# Nanobody mutations at the interface with a Paracoccaceae (2Fe-2S)-binding protein

The target is a (2Fe-2S)-binding protein from Paracoccaceae.

Target sequence: MIWTELSSAPPLGTVVPGGDLQSGARAVTVTTDAGDFPLLLVMTDDGIKGFVNACPHQFLPLDYRSPHLMSHDGTKLMCSAHGAIFDARTGDGVGGHGLGCSLSPVPLHRTDGQLVIGSRTP

Starting nanobody, numbered sequentially along the chain: QVQLVESGGGLVQAGGSLRLSCAASGFTGIIDIQAWYRQAPGKEREWVAAIIVKTGTTKYADSVKGRFTISRDNAKNTVYLQMNSLKPEDTAVYYCYVLSERHYWGQGTQVTVSA

Predicted structure:
């Protein structure tokens, strides 16, 4: 699934709530005229990453049963609903029911201290 | 108020067919995904099929590929599950699911497939 396939996908440049995240993962809702987009923010050693907050096959939010999604070493995300394990930086499935699938990345960048939807323009 | 109403369940012999419907009403926000799950006695609820509303893209669990078809009537916000070549292991309560501003579940409809 590509994040723009959801009807609620926000326009490029939309300010994301929760961009003050310092560690771990945070489920946020990005509300625009397009709808309420389910976003997962993840702090990694490569900065904040974004993913659609829906497991690739089952479409439940990763935090369905528990808000505690990060592995002890901060490198993996765990779906609380069915035990899928993903790489926190890339969203690639690396264990459990996540093997053979991936989370859907949402491009994020900072501008003027705000976290926004989209890639930096060249 | 949001309502999801499943219908079309029942008793059918193995090899038979059923068509489930889920009428979604009361949504003021955008619907992103509609799906079907099922739960057999003594088992965890499992995903069956999904449709991405914007694109019409469909996805299926391996256990139902080629036998089940999910479809949607956009004008009615109604999703269907056509179930063909039914097997006793398809016996379960079938639940409608909607992803919108949050996740929503229907009450379920029983499907029983006799040998």
């Amino acid at each position: 699934m590509i994040w723009t396939e959801l009807s609620s996908a926000p326009p490029l440049g939309t300010v994301v709530p929760g961009g003050d995240l310092q560690s771990g993962a945070r489920a946020v809702t990005v509300t625009t005229d397009a709808g309420d987009f389910p976003l997962l923010l993840v702090m990694t050693d490569d900065g904040i990453k974004g993913f659609v907050n829906a497991c690739p096959h089952q479409f439940l939010p990763l935090d369905y049963r528990s808000p505690h999604l990060m592995s002890h070493d901060g490198t993996k995300l765990m779906c609380s609903a069915h035990g899928a394990i993903f790489d926190a930086r890339t969203g690639d499935g690396v264990g459990g029911h996540g093997l053979g699938c991936s989370l859907s990345p949402v491009p994020l960048h900072r501008t003027d201290g705000q976290l926004v939807i989209g890639s930096r323009t060249p | 108020q949001v309502q999801l109403v499943e219908s079309g369940g029942g008793l059918v012999q193995a090899g038979g067919s059923l068509r489930l419907s889920c009428a979604a009403s009361g949504f003021t926000g955008i619907i992103d995904i509609q799906a079907w799950y099922r739960q057999a006695p003594g088992k965890e609820r499992e995903w069956v099929a999904a449709i991405i509303v914007k694109t019409g893209t469909t996805k299926y669990a391996d256990s139902v590929k080629g036998r089940f078809t999910i479809s949607r009537d956009n004008a009615k916000n109604t999703v269907y599950l056509q179930m063909n070549s039914l097997k006793p292991e398809d016996t379960a309560v079938y639940y409608c699911y909607v992803l919108s501003e949050r996740h929503y579940w229907g009450q379920g409809t029983q499907v029983t497939v006799s040998a």

All structures and binding outcomes here are computed, and none is measured.

## Trial 1: I30P and S100T

In the starting binder, CDR1 residue I30 rests against target S7 and G35, while CDR3 residue S100 grazes target D36. With I30P and S100T, predicted affinity rises, and this variant becomes the parent.

P30 adds target A34 to its contacts, T100 brushes P38, and the binder's I31 gains a backbone hydrogen bond to target S7. Proline may steady CDR1 in a suitable shape, although the two mutations cannot be credited separately.

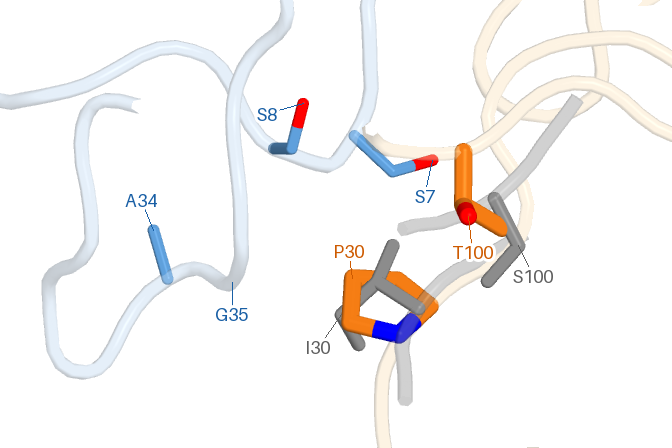
I30P and S100T near target S7, S8, A34 and G35, with old side chains in gray, new ones in orange and target residues in blue. Only one of the repeated predictions is pictured each time, with dashes for its possible hydrogen bonds; only those that persist from model to model count as bonds in the text.

## Trial 2: A50P and E101Y

Binder A50, in CDR2, touches target F59. E101, in CDR3, lies against target T29 and the similarly charged D36. Together, A50P and E101Y are predicted to impair binding, so the parent stays.

Both new residues keep those partners, but binder I31 loses its bond to target S7, and binder K59 leaves target F59. Proline may distort the strand at position 50, or tyrosine may be too bulky at 101.

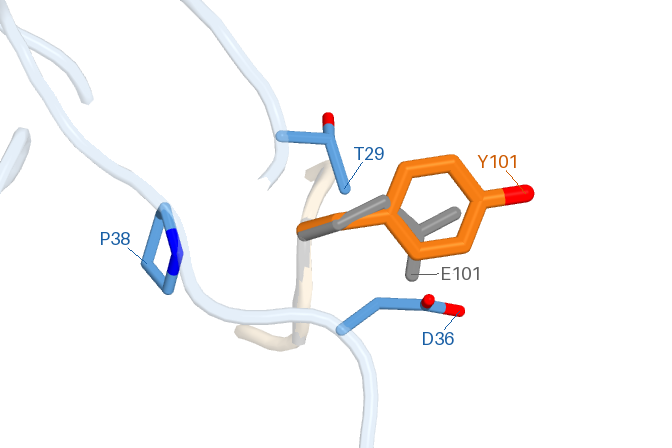
E101Y with target T29, D36 and P38.

## Trial 3: P30S and Y97V

The parent's P30 meets target S7, A34 and G35. Its Y97, at the base of CDR3, hydrogen-bonds to the backbone of target F59 and touches L60. Predicted affinity falls with P30S and Y97V, and neither is kept.

S30 bonds to the backbone of target A34, but V97 makes no lasting contact, and binder W105 loses target L60. Valine has neither tyrosine's reach nor its hydroxyl, which plausibly costs affinity, though losing the proline may also contribute.

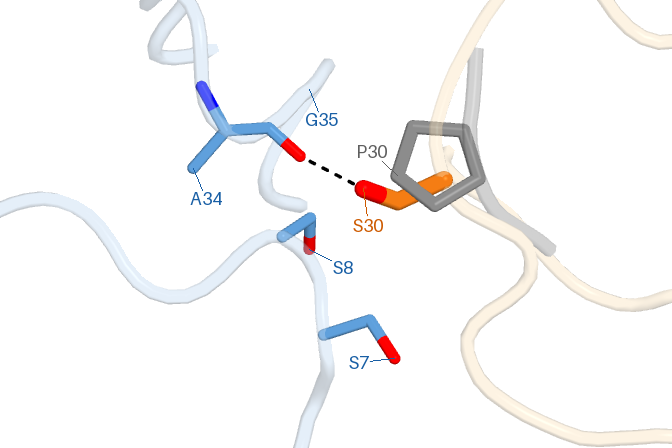
P30S with target S7, S8, A34 and G35.

## Trial 4: G29S

Binder G29, in CDR1, has no consistent contact with the target. G29S leaves predicted affinity essentially unchanged and is not carried forward.

The serine hydrogen-bonds to the backbone of target D36, while neighboring P30 loses its contact with target S7. The gain and loss may cancel, or the new bond may simply replace one to water.

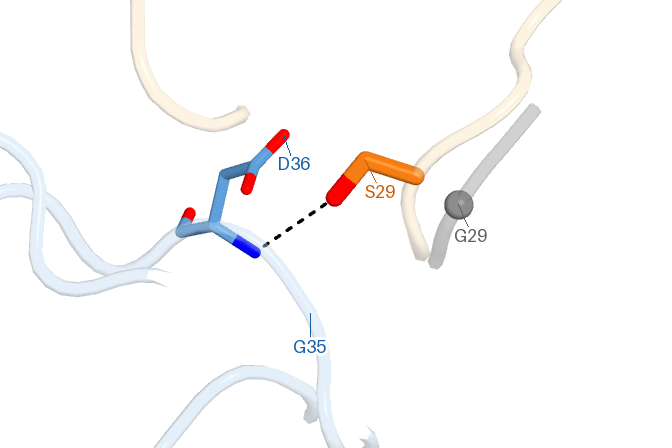
G29S with target G35 and D36.

## Trial 5: D32Y

Binder D32, in CDR1, touches target L6 and hydrogen-bonds to the backbone of S7 and S8 and to the S8 side chain. With D32Y, predicted affinity falls sharply, and the parent is retained.

The variant cannot be placed reliably on the target, so its contacts are unknown. A large aromatic ring probably cannot reproduce the close hydrogen bonding of a short polar side chain against this loop.

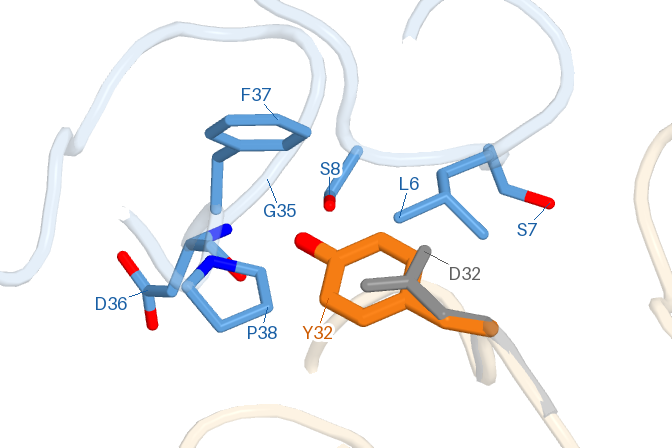
D32Y laid onto the parent's pose, with target L6, S7, S8, G35, D36, F37 and P38.

## Trial 6: E101A and H103A

In the binder's CDR3, E101 touches target T29 and holds its negative charge near D36, while H103 touches target P61 and Y64. The combination of E101A and H103A is predicted to improve binding and becomes the parent.

The alanines keep all these partners, and A101 forms a backbone-to-backbone hydrogen bond with target D36. Relief of charge repulsion is a likely reason for the gain, but the contribution of H103A is not isolated.

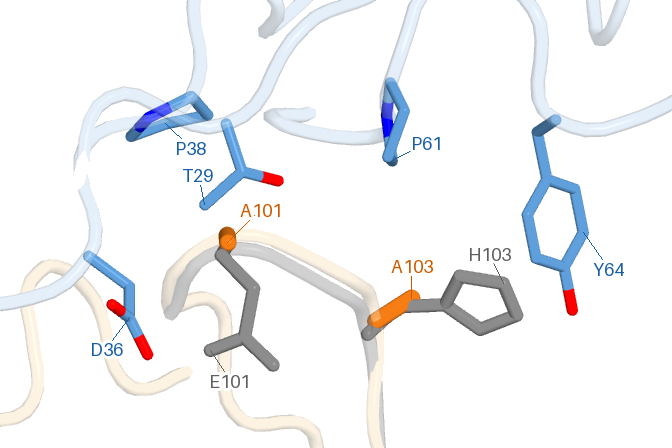
E101A and H103A with target T29, D36, P38, P61 and Y64.

## Trial 7: L99F

Binder L99, in CDR3, sits against target P61. Predicted affinity holds about level with L99F, and the leucine stays.

The ring keeps P61 and also reaches target P38 and A54, but binder A101 loses its T29 contact and its backbone bond to D36. There appears to be room for a larger hydrophobic group, perhaps at the price of shifting the rest of the loop.

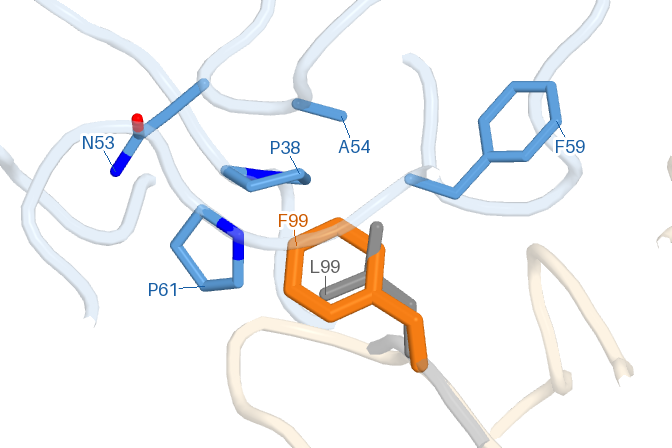
L99F with target P38, N53, A54, F59 and P61.

## Trial 8: K54I

Binder K54, in CDR2, hydrogen-bonds to the backbone of target T4 and runs alongside E5, L6 and S7. K54I lowers predicted affinity and is dropped.

Of those partners, isoleucine keeps only E5, although binder K59 gains a bond to the backbone of target P56. The short helix at T4 and E5 probably suits a long, positively charged side chain that can donate a hydrogen bond.

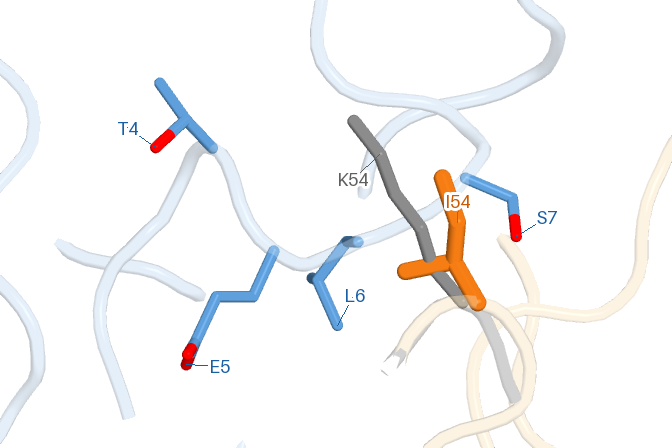
K54I with target T4, E5, L6 and S7.

## Trial 9: I52G

In the parent, CDR2 residue I52 touches target M1. I52G is predicted to impair binding, so the parent is unchanged.

Glycine makes no persistent contact with the target. The cost likely reflects the lost hydrophobic contact with methionine, and glycine's flexibility may also loosen CDR2.

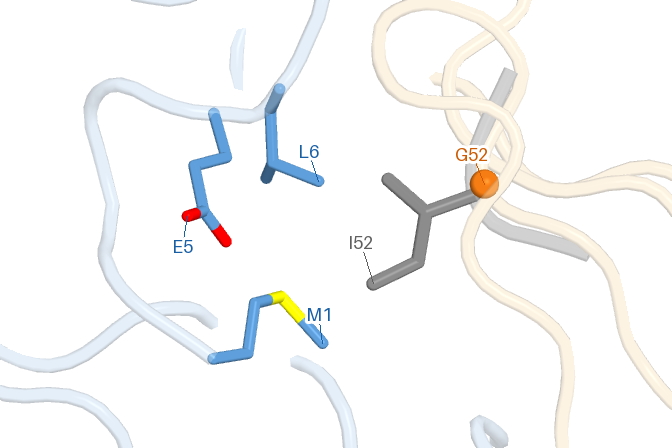
I52G with target M1, E5 and L6.

## Trial 10: A50E

The methyl group of binder A50 lies against the ring of target F59. A50E produces a large fall in predicted affinity and is discarded.

Glutamate still touches F59, so the contacts alone do not explain the loss. A likely cause is the burial of a larger, charged group beside an aromatic ring, where it sheds water without gaining a partner.

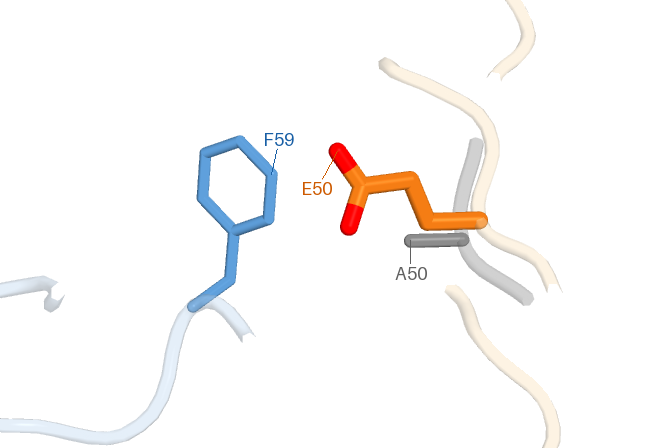
A50E with target F59.

## Trial 11: I33V

Binder I33, in CDR1, bridges target L6 and F59. I33V makes little difference to predicted affinity, and the parent keeps isoleucine.

The shorter valine retains F59 but no longer reaches L6. That contact seems dispensable as long as a branched hydrophobic residue still meets the phenylalanine.

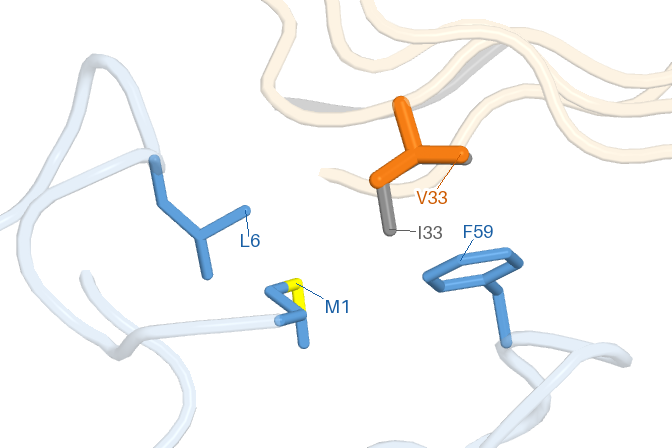
I33V with target M1, L6 and F59.

## Trial 12: D32N

The parent's D32 touches target L6 and hydrogen-bonds to S7 and S8. Predicted affinity rises with D32N, which is carried forward into a new parent.

Asparagine preserves these interactions. Binder P30 gains target S8, and binder A101 gains P38 while losing its backbone bond to D36. The amide probably helps by keeping aspartate's size and hydrogen bonding while removing a negative charge near target D36, and it may be cheaper to bury.

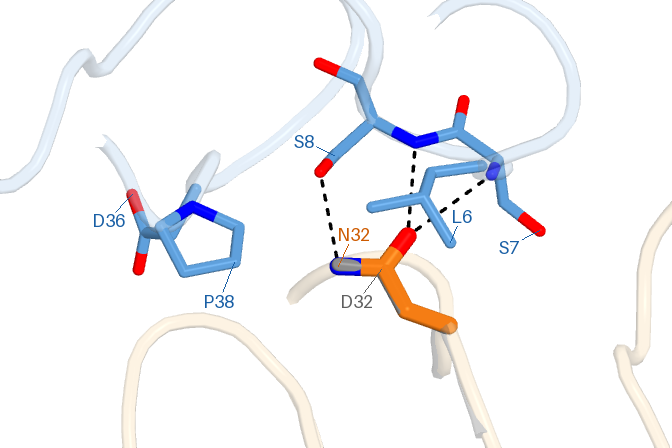
D32N with target L6, S7, S8, D36 and P38.

## Trial 13: K54T and Y97W

Binder K54 bonds to the backbone of target T4 and touches E5, L6 and S7. Binder Y97 bonds to the backbone of target F59 and touches F59 and L60. K54T with Y97W is predicted to impair binding, and both are set aside.

T54 bonds to the E5 backbone instead of T4 and loses L6. W97 keeps its nonpolar contacts but lacks the hydrogen bond, and binder A103 loses target Y64. Either mutation could be responsible, since each removes a bond to the target's backbone.

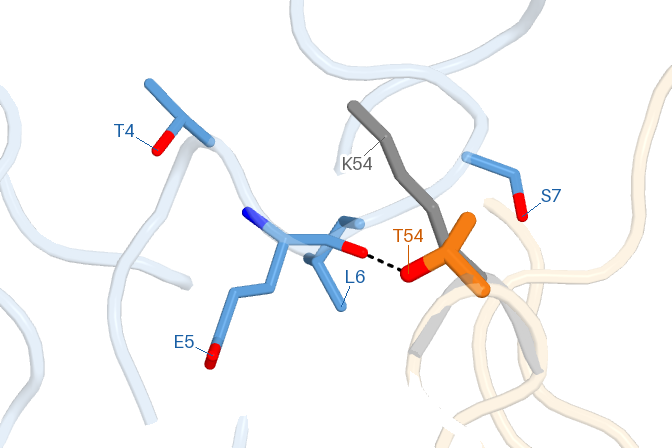
K54T with target T4, E5, L6 and S7.

## Trial 14: T55D and L99I

Binder T55, in CDR2, touches target E5, and binder L99 touches target P61. Predicted affinity drops steeply with T55D and L99I, leaving the parent in place.

I99 still meets P61, whereas D55 brings a negative charge close to target E5. Repulsion is the more plausible cause, especially as position 99 tolerates phenylalanine, but an effect of isoleucine's branching cannot be excluded.

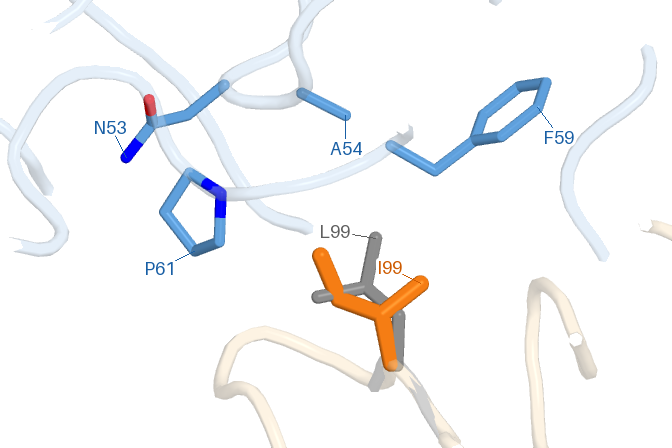
L99I with target N53, A54, F59 and P61.

## Trial 15: I31A and K54R

Binder I31 hydrogen-bonds to target S7 through its own backbone, and binder K54 spans target T4 to S7. The pair I31A and K54R has no clear effect on predicted affinity and is not adopted.

A31 keeps the backbone bond. R54 retains lysine's contacts and adds a bond to the E5 backbone, consistent with a preference for a long basic residue. Binder N32 gains a bond to the backbone of target D36, but P30 loses target S8, A34 and G35, so opposing effects may cancel.

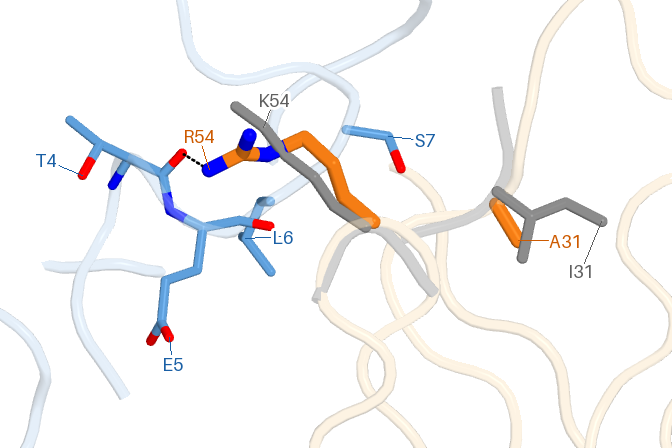
K54R and I31A with target T4, E5, L6 and S7.

## Trial 16: N32Q and I33Y

In the binder's CDR1, N32 touches target L6 and bonds to S7 and S8, while I33 touches target L6 and F59. N32Q and I33Y together are predicted to impair binding severely, and neither is retained.

Both residues keep their partners, and Q32 also reaches target P38 and the D36 backbone, so the contacts do not account for the loss. Enlarging adjacent side chains may crowd a site that accepts the smaller N32 and V33, though either mutation could dominate.

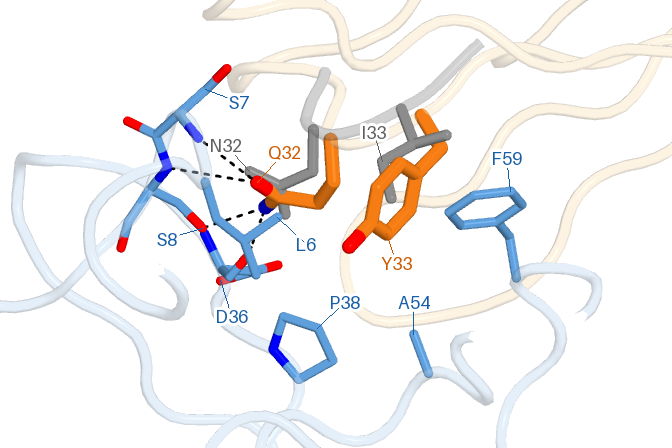
N32Q and I33Y with target L6, S7, S8, D36, P38, A54 and F59.

## Trial 17: K54P

The parent's K54 bonds to the backbone of target T4 and lies along E5, L6 and S7. Under K54P, predicted affinity falls, and lysine remains.

Proline touches only S7, and binder A103 loses target P61. Like isoleucine and threonine, proline lacks the length and charge shared by lysine and arginine, and it may also reshape CDR2.

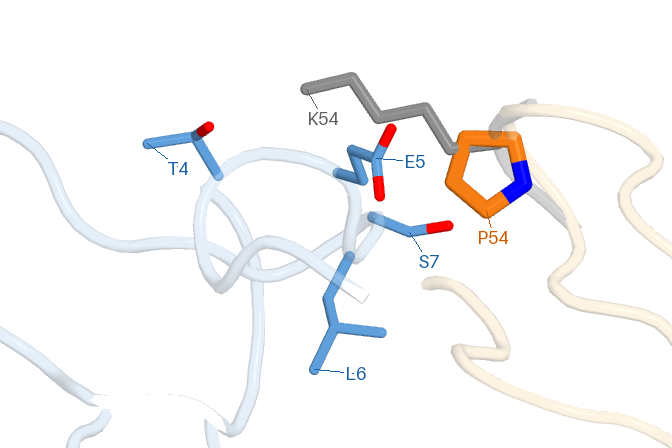
K54P with target T4, E5, L6 and S7.

## Trial 18: A103W

Binder A103 touches target P61 and Y64. Predicted affinity is about the same with A103W, so the parent stands.

Tryptophan meets the same residues. Binder A101 regains its backbone bond to target D36, while framework residue W47 loses target F59. Position 103 appears to accommodate bulk without profiting from it.

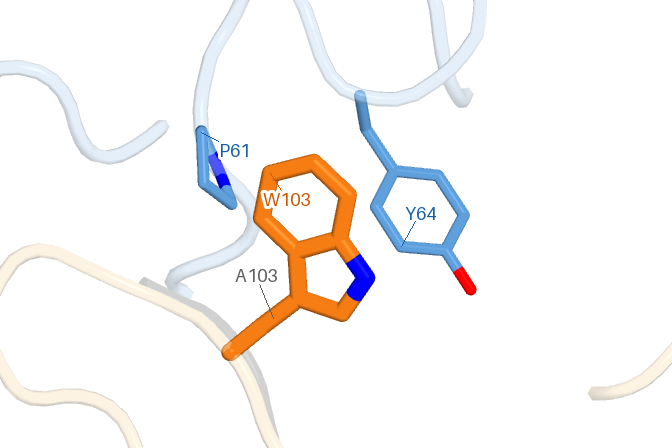
A103W with target P61 and Y64.

## The resulting design

The best design is the parent established in trial 12, carrying I30P, D32N, S100T, E101A and H103A. Its predicted affinity is far higher than that of the starting nanobody, and its interface is modelled with confidence.

Final sequence: QVQLVESGGGLVQAGGSLRLSCAASGFTGPINIQAWYRQAPGKEREWVAAIIVKTGTTKYADSVKGRFTISRDNAKNTVYLQMNSLKPEDTAVYYCYVLTARAYWGQGTQVTVSA

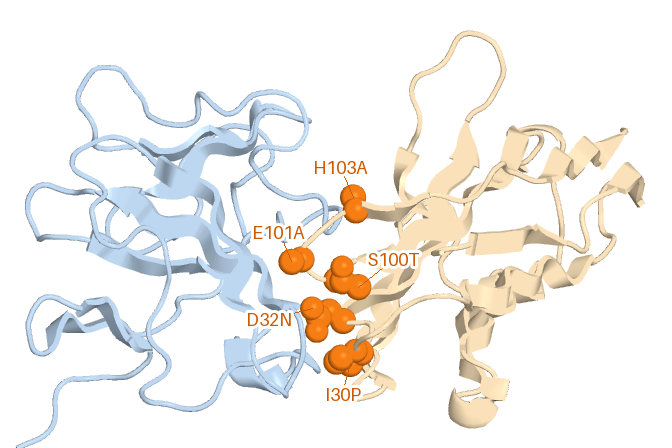
The whole final complex, with the target in pale blue, the binder in pale orange and side chains that differ from the start as orange spheres.

## What the predictions favor against this target

Along target L6 to S8, the predictions favor a short, neutral hydrogen-bonding residue at binder position 32, with asparagine the best tried. Beside it, P30 and the backbone of I31 also engage this loop. At the target's N-terminus, they favor a hydrophobic residue at binder 52 against M1 and a long basic one at 54, lysine or probably arginine, to reach the T4 backbone.

Target F59 and L60 form a hydrophobic center. The favored binder residues here are isoleucine or valine at 33, alanine at 50, and tyrosine at 97, which also bonds to the F59 backbone. Framework Y37, W47 and W105 complete the contact with target Q58 to Y64 but are not varied. Binder positions 99 and 103, near target P61, tolerate larger aromatic residues without a predicted gain.

The predictions argue against acidic residues at binder 50, beside target F59, and probably at 55 and 101, beside target E5 and D36. They also disfavor bulk at 32, possibly at 33 as well, and short side chains at 52 and 54. Extra contacts alone do not reliably raise predicted affinity, and the clearest single gain comes from removing a charge while preserving size and hydrogen bonds.